The surface this binder covered was a largely hydrophobic stretch of helices and loops, with charged side chains at either end. It belonged to a bacterial ABC transporter related protein, and the binder was a helical minibinder of 68 residues. All structures and effects here came from computer predictions and their comparison, not from measurement.

Here was the target: MSAILETHGLGVAIGGVRILSDVSLSVRRGEIMAVLGPNGAGKTTLFNLLTGLRRPSAGRIVLNGTDITGAPVFRRARLGLVRSFQITSLFPSLTVLENARLAAQVHLGGSLALWRRVRPTDAAVAMARAALETVGIAEYADEPAGSLSHGAKRKLEVALAIVGKPAVLLLDEPTAGMSAEDVPELTEVIRRVRDRHGTTILLVEHRMDVAIGLADRMAVMHHGTLLACDTPDAVMADPLVQSAYLGEAL

And here was the starting binder: SREEARFSIEVMMQFVEVFLAEGKHVKAAEDLLQKAQRIARENGLSEEFKKELDGLSVFLEEVKRRQQ

Computed backbone of the complex, before any changes:
Amino acid sequence: MSAILETHGLGVAIGGVRILSDVSLSVRRGEIMAVLGPNGAGKTTLFNLLTGLRRPSAGRIVLNGTDITGAPVFRRARLGLVRSFQITSLFPSLTVLENARLAAQVHLGGSLALWRRVRPTDAAVAMARAALETVGIAEYADEPAGSLSHGAKRKLEVALAIVGKPAVLLLDEPTAGMSAEDVPELTEVIRRVRDRHGTTILLVEHRMDVAIGLADRMAVMHHGTLLACDTPDAVMADPLVQSAYLGEAL
Amino acid sequence: SREEARFSIEVMMQFVEVFLAEGKHVKAAEDLLQKAQRIARENGLSEEFKKELDGLSVFLEEVKRRQQ
């Protein structure tokens, strides 16, 4: 089975208004897929349904063969579906290493049960150091996280998300607010996470050049439906996609 | 949204639990617990998380007492 994350006829109505209709998406194991579309196309709502922040009105979500449609957010995280860049637990006065160690320690803890035994710190440190090495900021391990440049903080946020080696990583506008010269380093980090760990990555991105250069396939949303899902070249050549994007942008 | 608030509170409580169990970063734990309590009040979630938040508050005070 090549797909690791699937939606089947996924839909949601908010206040009686259909926001998503019949969204069927298949993300392949080890794939980087970009989700694109005009403002209001349903991209954020799709991510909220995948993470469990909102319940679908119709359809199913399947992760690694398991139906997770009714699962709460923490259960999905434990099953390997992790979202970054939305709610950060970055502690600016703690070191880079301690931030990553804490994220690993929470992962090793396993549940939200109050007063759970804390797992051995050396395992959490090893996980943290590996994540920092993968994202290329191991040299900053002993520095306060708050002293990092904007680009290095983004790499740290990726490290926090990957410390538990998730099966699927959701990234919400990972290059937002970055200068043009910092973007290539972050996109190389994202590619390295996929290449080294086999991580499946689904990302929302507004920068078309980033999506084209990074994604194996692009899923284009329009008016709450999936308009296209194919290679960047095929998507950019699709007349329906061109019409939808030209209408939004110009 | 209320679901985003619920998720934030749950994440904050996990970090507070780790801090207090290790006896480290107690000021950060206190600040984070207060933030979780505020978010719960602002979003009508205080009753939903009362048992967990009250339990963490008791644990926080115990840890603070041991470190005096």

Each design was made from the best one up to that point, which we'll call the current lead, and was judged against it.

## Design 1: Q14P

We began in the binder's first helix, where proline replaced a glutamine that lay against the target's F74, V106 and L112. The predicted effect of Q14P on binding was strongly favorable, and this design became the current lead.

P14 kept only the contact with V106. Further along the helix, though, binder E3 gained packing on target N48 and a salt bridge with target R54, and binder R6 hydrogen-bonded to the backbone of target L53. Proline usually disturbs a helix, so perhaps a small bend seated that end better.

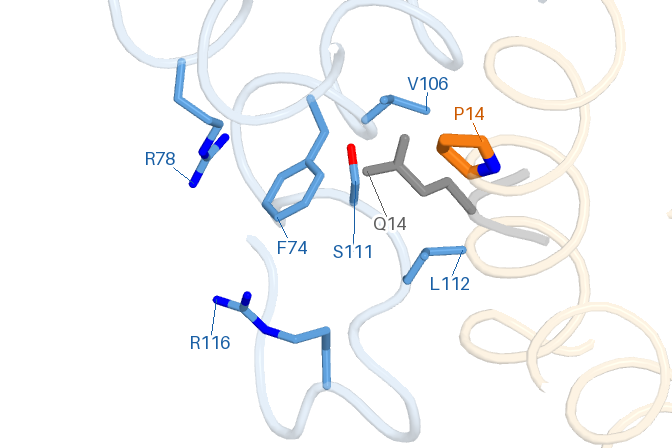
Q14P, with the old side chain in gray, the new one in orange, and target residues including F74, V106 and L112 in blue. The close-ups each come from a single predicted structure, whose polar contacts are dashed; the discussion ignores those that don't recur across predictions.

## Design 2: E10L+F59H

Next came two mutations together. E10, in the binder's first helix, had no steady partner, while F59, in its third, rested on target W115. Adding E10L+F59H was expected to make binding much tighter, and both were carried forward.

L10 now packed on target V73, and H59 made no lasting contact. Target F85 gained a contact with binder S8 and lost one with binder F15. A leucine plausibly suited the nonpolar V73 better than a charge did, but neither mutation was tried alone.

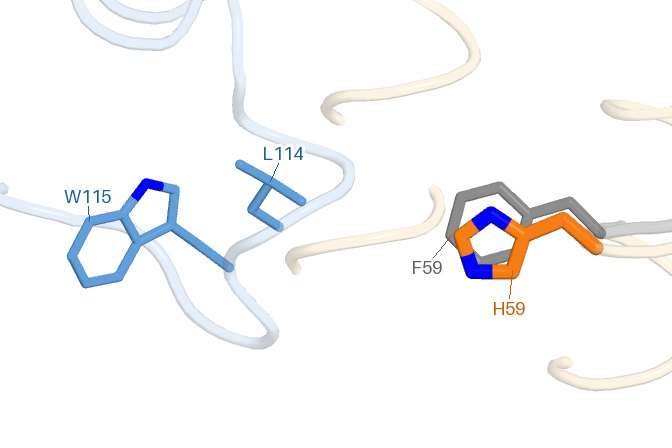
F59H, shown with target residues L114 and W115.

## Design 3: F19I

Back in the first helix, binder F19 sat against the target's F91 and L102. With F19I, what we got was a predicted improvement in binding, so it joined the current lead.

Isoleucine kept both partners. Around it, binder F15 picked up target L90, and target E98 gained a salt bridge from binder K24 and packing from binder H25, while binder E17 let go of target A113. The smaller hydrophobic side chain may have allowed its neighbors to settle closer.

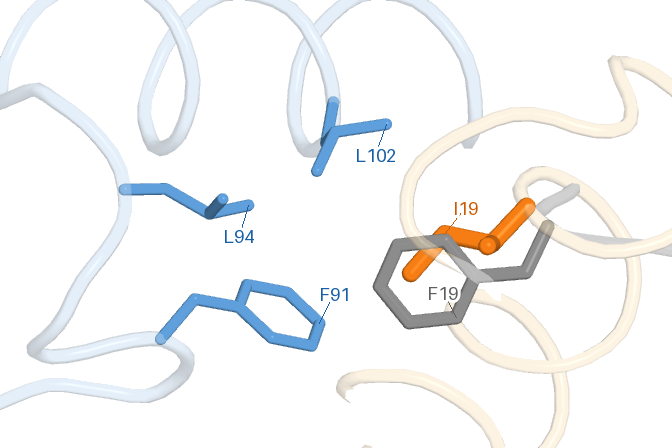
F19I among the target's F91, L94 and L102.

## Design 4: F7Y

Binder F7, early in the first helix, nestled among the target's T51, L53, V73, R83 and F85. Relative to the current lead, F7Y made an equivalent binder in the prediction, and it was not kept.

Tyrosine preserved all that packing, and added a hydrogen bond to the backbone of R83. A hydroxyl must give up water to make such a bond, which may explain why the gain came to so little.

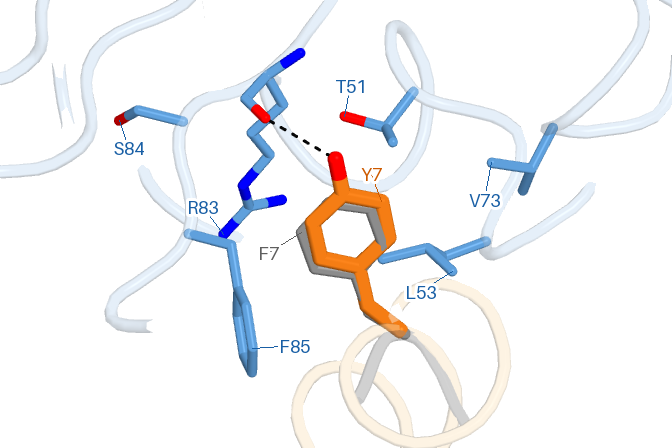
F7Y, surrounded by target residues including L53, V73, R83 and F85.

## Design 5: F7Y+E22R

The same tyrosine was then paired with a charge reversal at the far end of the helix. There, binder E22 formed a salt bridge with target R101, while lying near the like-charged target E98. Under F7Y+E22R, the computed affinity moved downward, and the current lead stood.

Y7 behaved as before. R22 lost the bridge and lay on target V118, and binder K24 no longer paired with E98. Since F7Y alone was neutral, E22R was the likely cause, presumably because it removed the negative partner of R101.

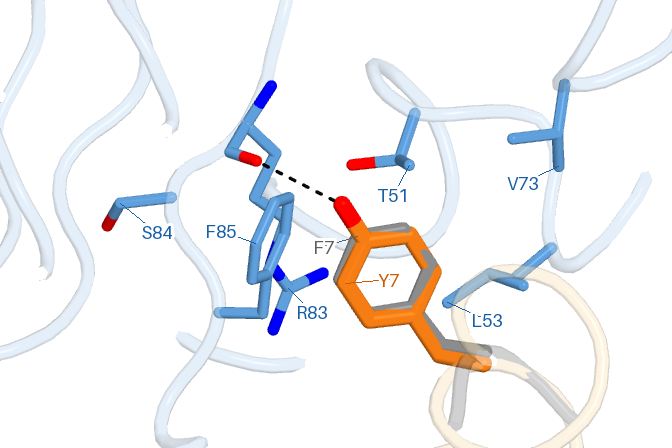
The F7Y mutation of this pair, with the target's T51, L53, V73, R83 and F85.

## Design 6: H59I

In the binder's third helix, H59 had no steady hold on the target. By the computed estimate, H59I did not change binding, so histidine stayed.

The isoleucine only grazed target L114, probably burying too little surface to matter.

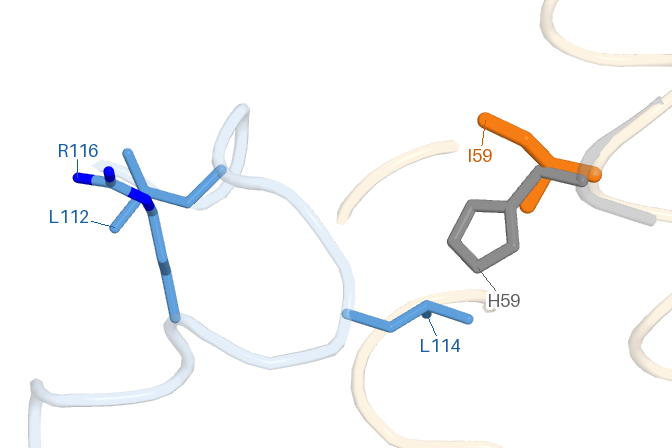
H59I, drawn with target residues L112, L114 and R116.

## Design 7: A28S

In the second helix, binder A28 touched the ring of target F91. The prediction for A28S was essentially no effect, and the current lead was unchanged.

Serine still touched F91, apparently being small enough to fit. The salt bridge from binder K24 to target E98 disappeared, which suggested that this bridge contributed little.

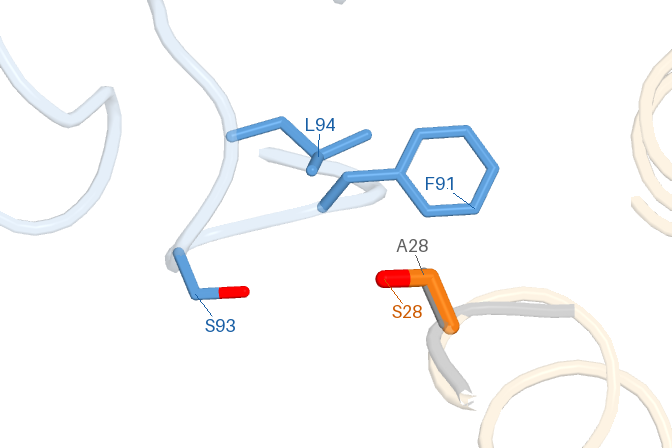
A28S beside the target's F91, S93 and L94.

## Design 8: L32V

One turn along, binder L32 also leaned on target F91. Putting L32V into the binder was expected to leave binding no different, and the mutation was set aside.

The binder did shift its position. V32 reached target L90 as well as F91, binder M12 met L90, and binder F15 traded L90 for target I87. Binder K24 lost its bridge. These gains and losses may simply have balanced.

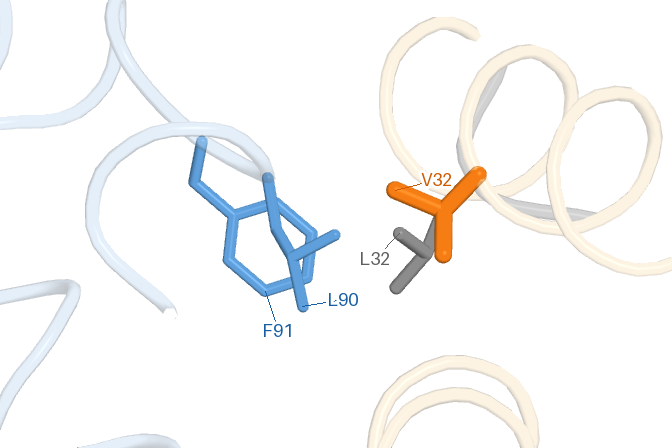
L32V next to target residues L90 and F91.

## Design 9: M12F

Binder M12, in the first helix, only brushed the target's F85 and I87. Introducing M12F gave us no real shift in predicted binding, so methionine remained.

The ring packed on target F85, S89 and L90, while the bridge from binder K24 dropped out. You might have expected that extra packing to help, and the contacts did not explain why it failed to.

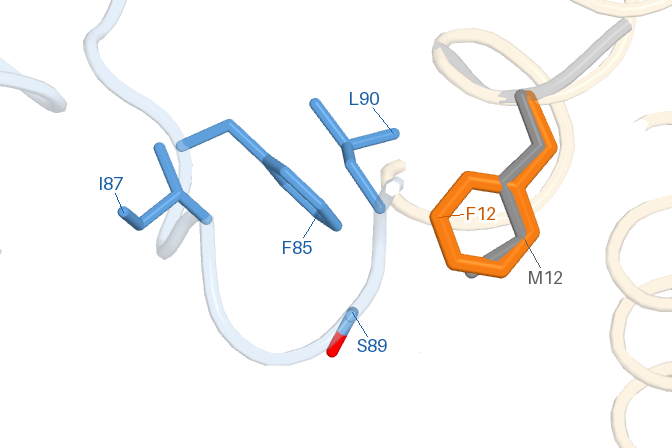
M12F with the target's F85, I87, S89 and L90.

## Design 10: H59L

We returned to binder H59, still without a regular partner on the target. Compared with the current lead, H59L was modeled as an equally good binder, and it was not adopted.

Leucine found no stable contact either, and binder K24 again lost its bridge. A hydrophobic side chain presumably had little to offer where it met nothing to pack against.

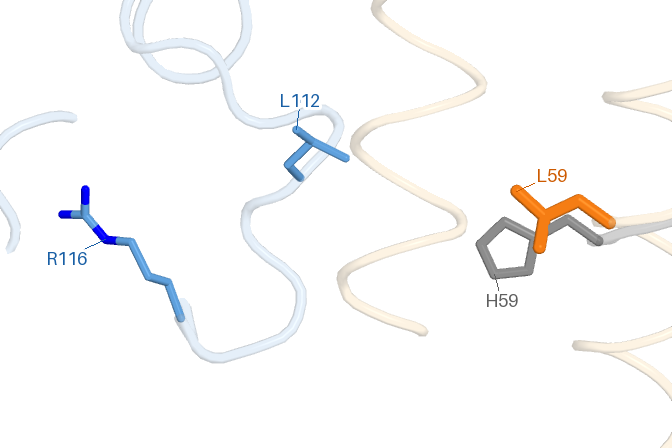
H59L, shown with target residues L112 and R116.

## Design 11: F15Y

Binder F15 sat in the middle of the interface, among the target's L90, F91, L102, A103 and V106. Under F15Y, the predicted affinity stayed about where it was, and phenylalanine was retained.

Tyrosine touched the same residues and gained no hydrogen bond to the target. The shared aromatic ring seemed to do the work, with the hydroxyl merely tolerated.

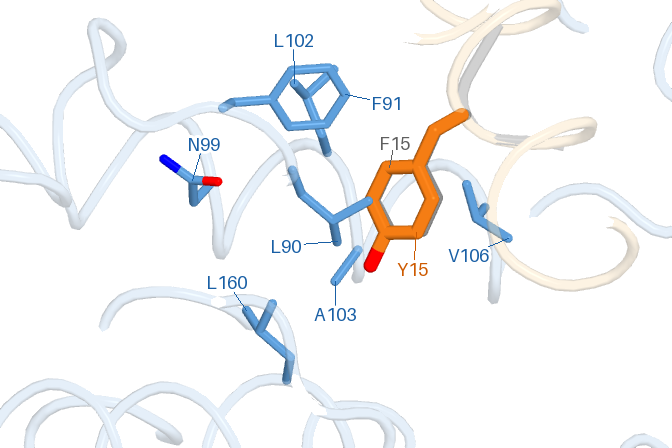
F15Y amid target residues including L90, F91, L102, A103 and V106.

## Design 12: E22W

Here tryptophan replaced binder E22, the glutamate paired with target R101 and close to target E98. The calculation estimated that E22W greatly diminished binding, and the current lead held.

W22 packed on target R101 and L102, but could not form the salt bridge. In the adjoining binder loop, H25 lost its hydrogen bond to E98 and K24 lost its bridge. As with arginine, losing the negative charge was a likely cost, and the bulky ring may also have unsettled the loop.

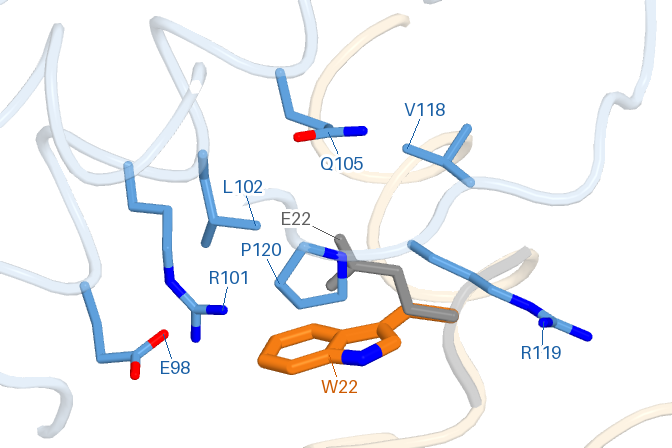
E22W with target residues including E98, R101 and L102.

## Design 13: E3D+A21N

These mutations lay at opposite ends of the first helix. Binder E3 packed on the target's N48 and L53 and bridged to its R54, whereas binder A21 had no consistent contact. The predicted effect of E3D+A21N was neutral, and neither went forward.

D3 kept R54 and N48, adding a hydrogen bond to the latter, but gave up L53. N21 engaged nothing steadily. Binder E4 gained a salt bridge with target R83 as binder K24 lost its own, so the exchanges may have canceled.

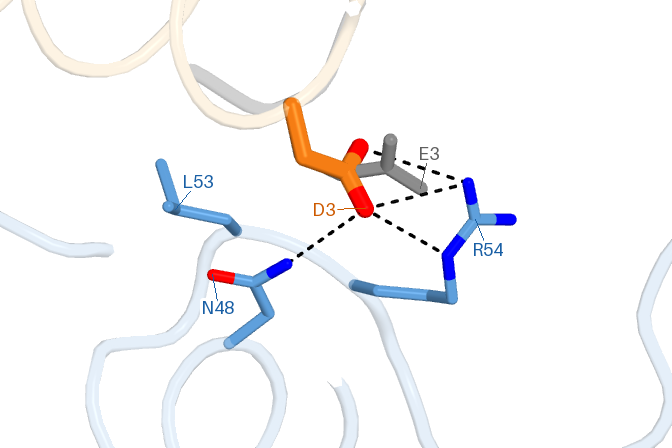
The E3D mutation of this pair, with target residues N48, L53 and R54.

## Design 14: E3D

Then came E3D alone, shortening the binder side chain that met target N48, L53 and R54. Adding it was predicted to make binding no different, so the current lead kept its glutamate.

D3 again packed on N48 and paired with R54, this time without the hydrogen bond. Binder E4 again bridged to target R83, and binder K24 lost target E98. Either acid appeared able to serve R54.

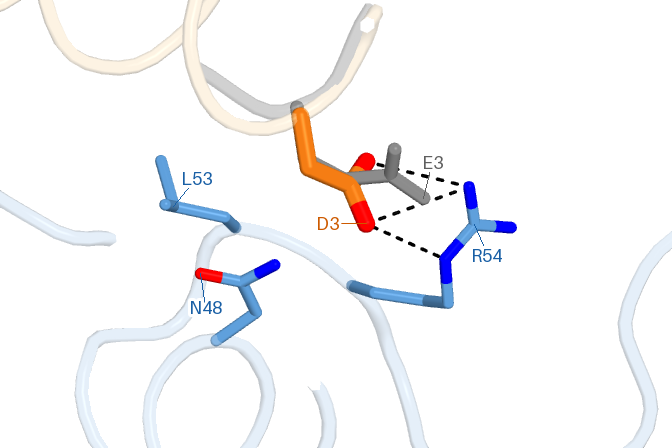
E3D beside the target's N48, L53 and R54.

## Design 15: A21I

Binder A21, which made no steady contact, was next enlarged to isoleucine. What we got from A21I was no appreciable shift in computed binding, and alanine stayed.

I21 reached target R116, while binder K24 lost its bridge. Packing against a flexible arginine at the edge of the site was probably worth little.

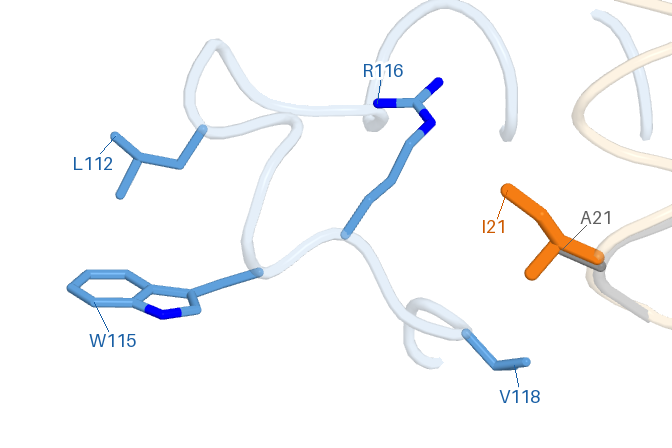
A21I with target residues L112, W115, R116 and V118.

## Design 16: A28P

Proline went into the binder's second helix, where A28 rested on target F91. Relative to the current lead, A28P gave a binder predicted to be equivalent, and it was not taken up.

P28 maintained the F91 contact, though the bridge from binder K24 was absent. Like serine, proline was apparently compact enough for this spot without adding anything useful.

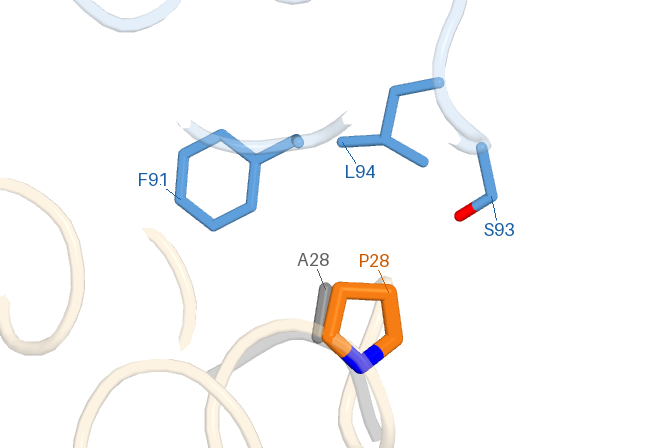
A28P alongside the target's F91, S93 and L94.

## Design 17: A21T+H59F

Neither A21 nor H59 of the binder held on to the target, and this pair put threonine at the first and the original phenylalanine at the second. The estimate was that A21T+H59F did not change binding, leaving the current lead in place.

Neither new residue made a steady contact, and binder K24 lost its bridge. That phenylalanine could return without evident cost hinted that E10L mattered more in design 2, although the other mutations prevented a clean comparison.

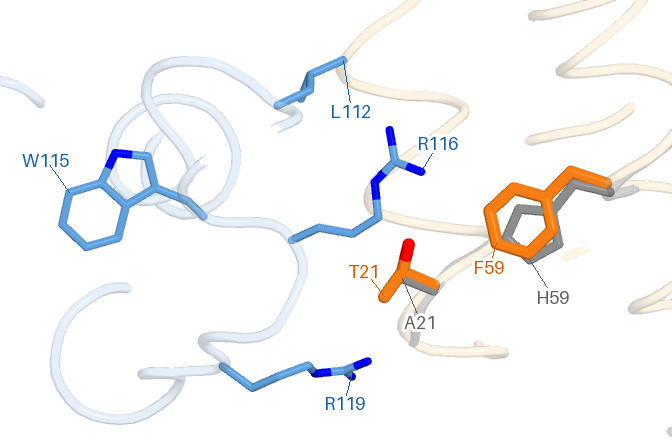
A21T+H59F, drawn with target residues L112, W115, R116 and R119.

## What the target wanted

The best overall was design 3, carrying E10L+Q14P+F19I+F59H and predicted to bind far better than the start. Its sequence was: SREEARFSILVMMPFVEVILAEGKHVKAAEDLLQKAQRIARENGLSEEFKKELDGLSVHLEEVKRRQQ

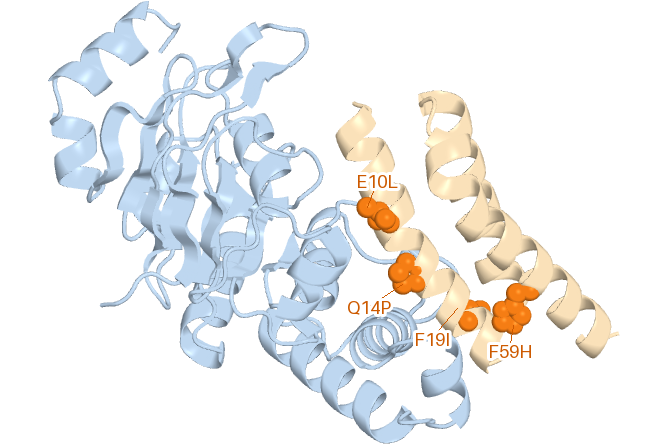
The whole final complex, with the target in pale blue, the binder in pale orange, and the side chains that differ from the start as orange spheres.

The predictions favored a first helix with a hydrophobic face. On the binder, aromatic rings at 7 and 15 made the broadest contacts, one around target V73 and F85, the other around target F91 and L102, and phenylalanine or tyrosine served at each. Proline was favored over glutamine at 14, and isoleucine over phenylalanine at 19. Binder L10, V11 and V18 completed that face, while A28 and L32 covered target F91 from the second helix.

At the ends, the predictions favored keeping acids opposite the target's arginines: glutamate or aspartate at binder position 3 for R54, and glutamate at 22 for R101, with binder H25 hydrogen-bonded to target E98 nearby. The bridge from binder K24 looked dispensable, and larger or more hydrophobic side chains at binder positions 12, 21 and 59 brought no predicted gain. The thing to avoid was trading the binder's E22 for a positive or bulky aromatic residue.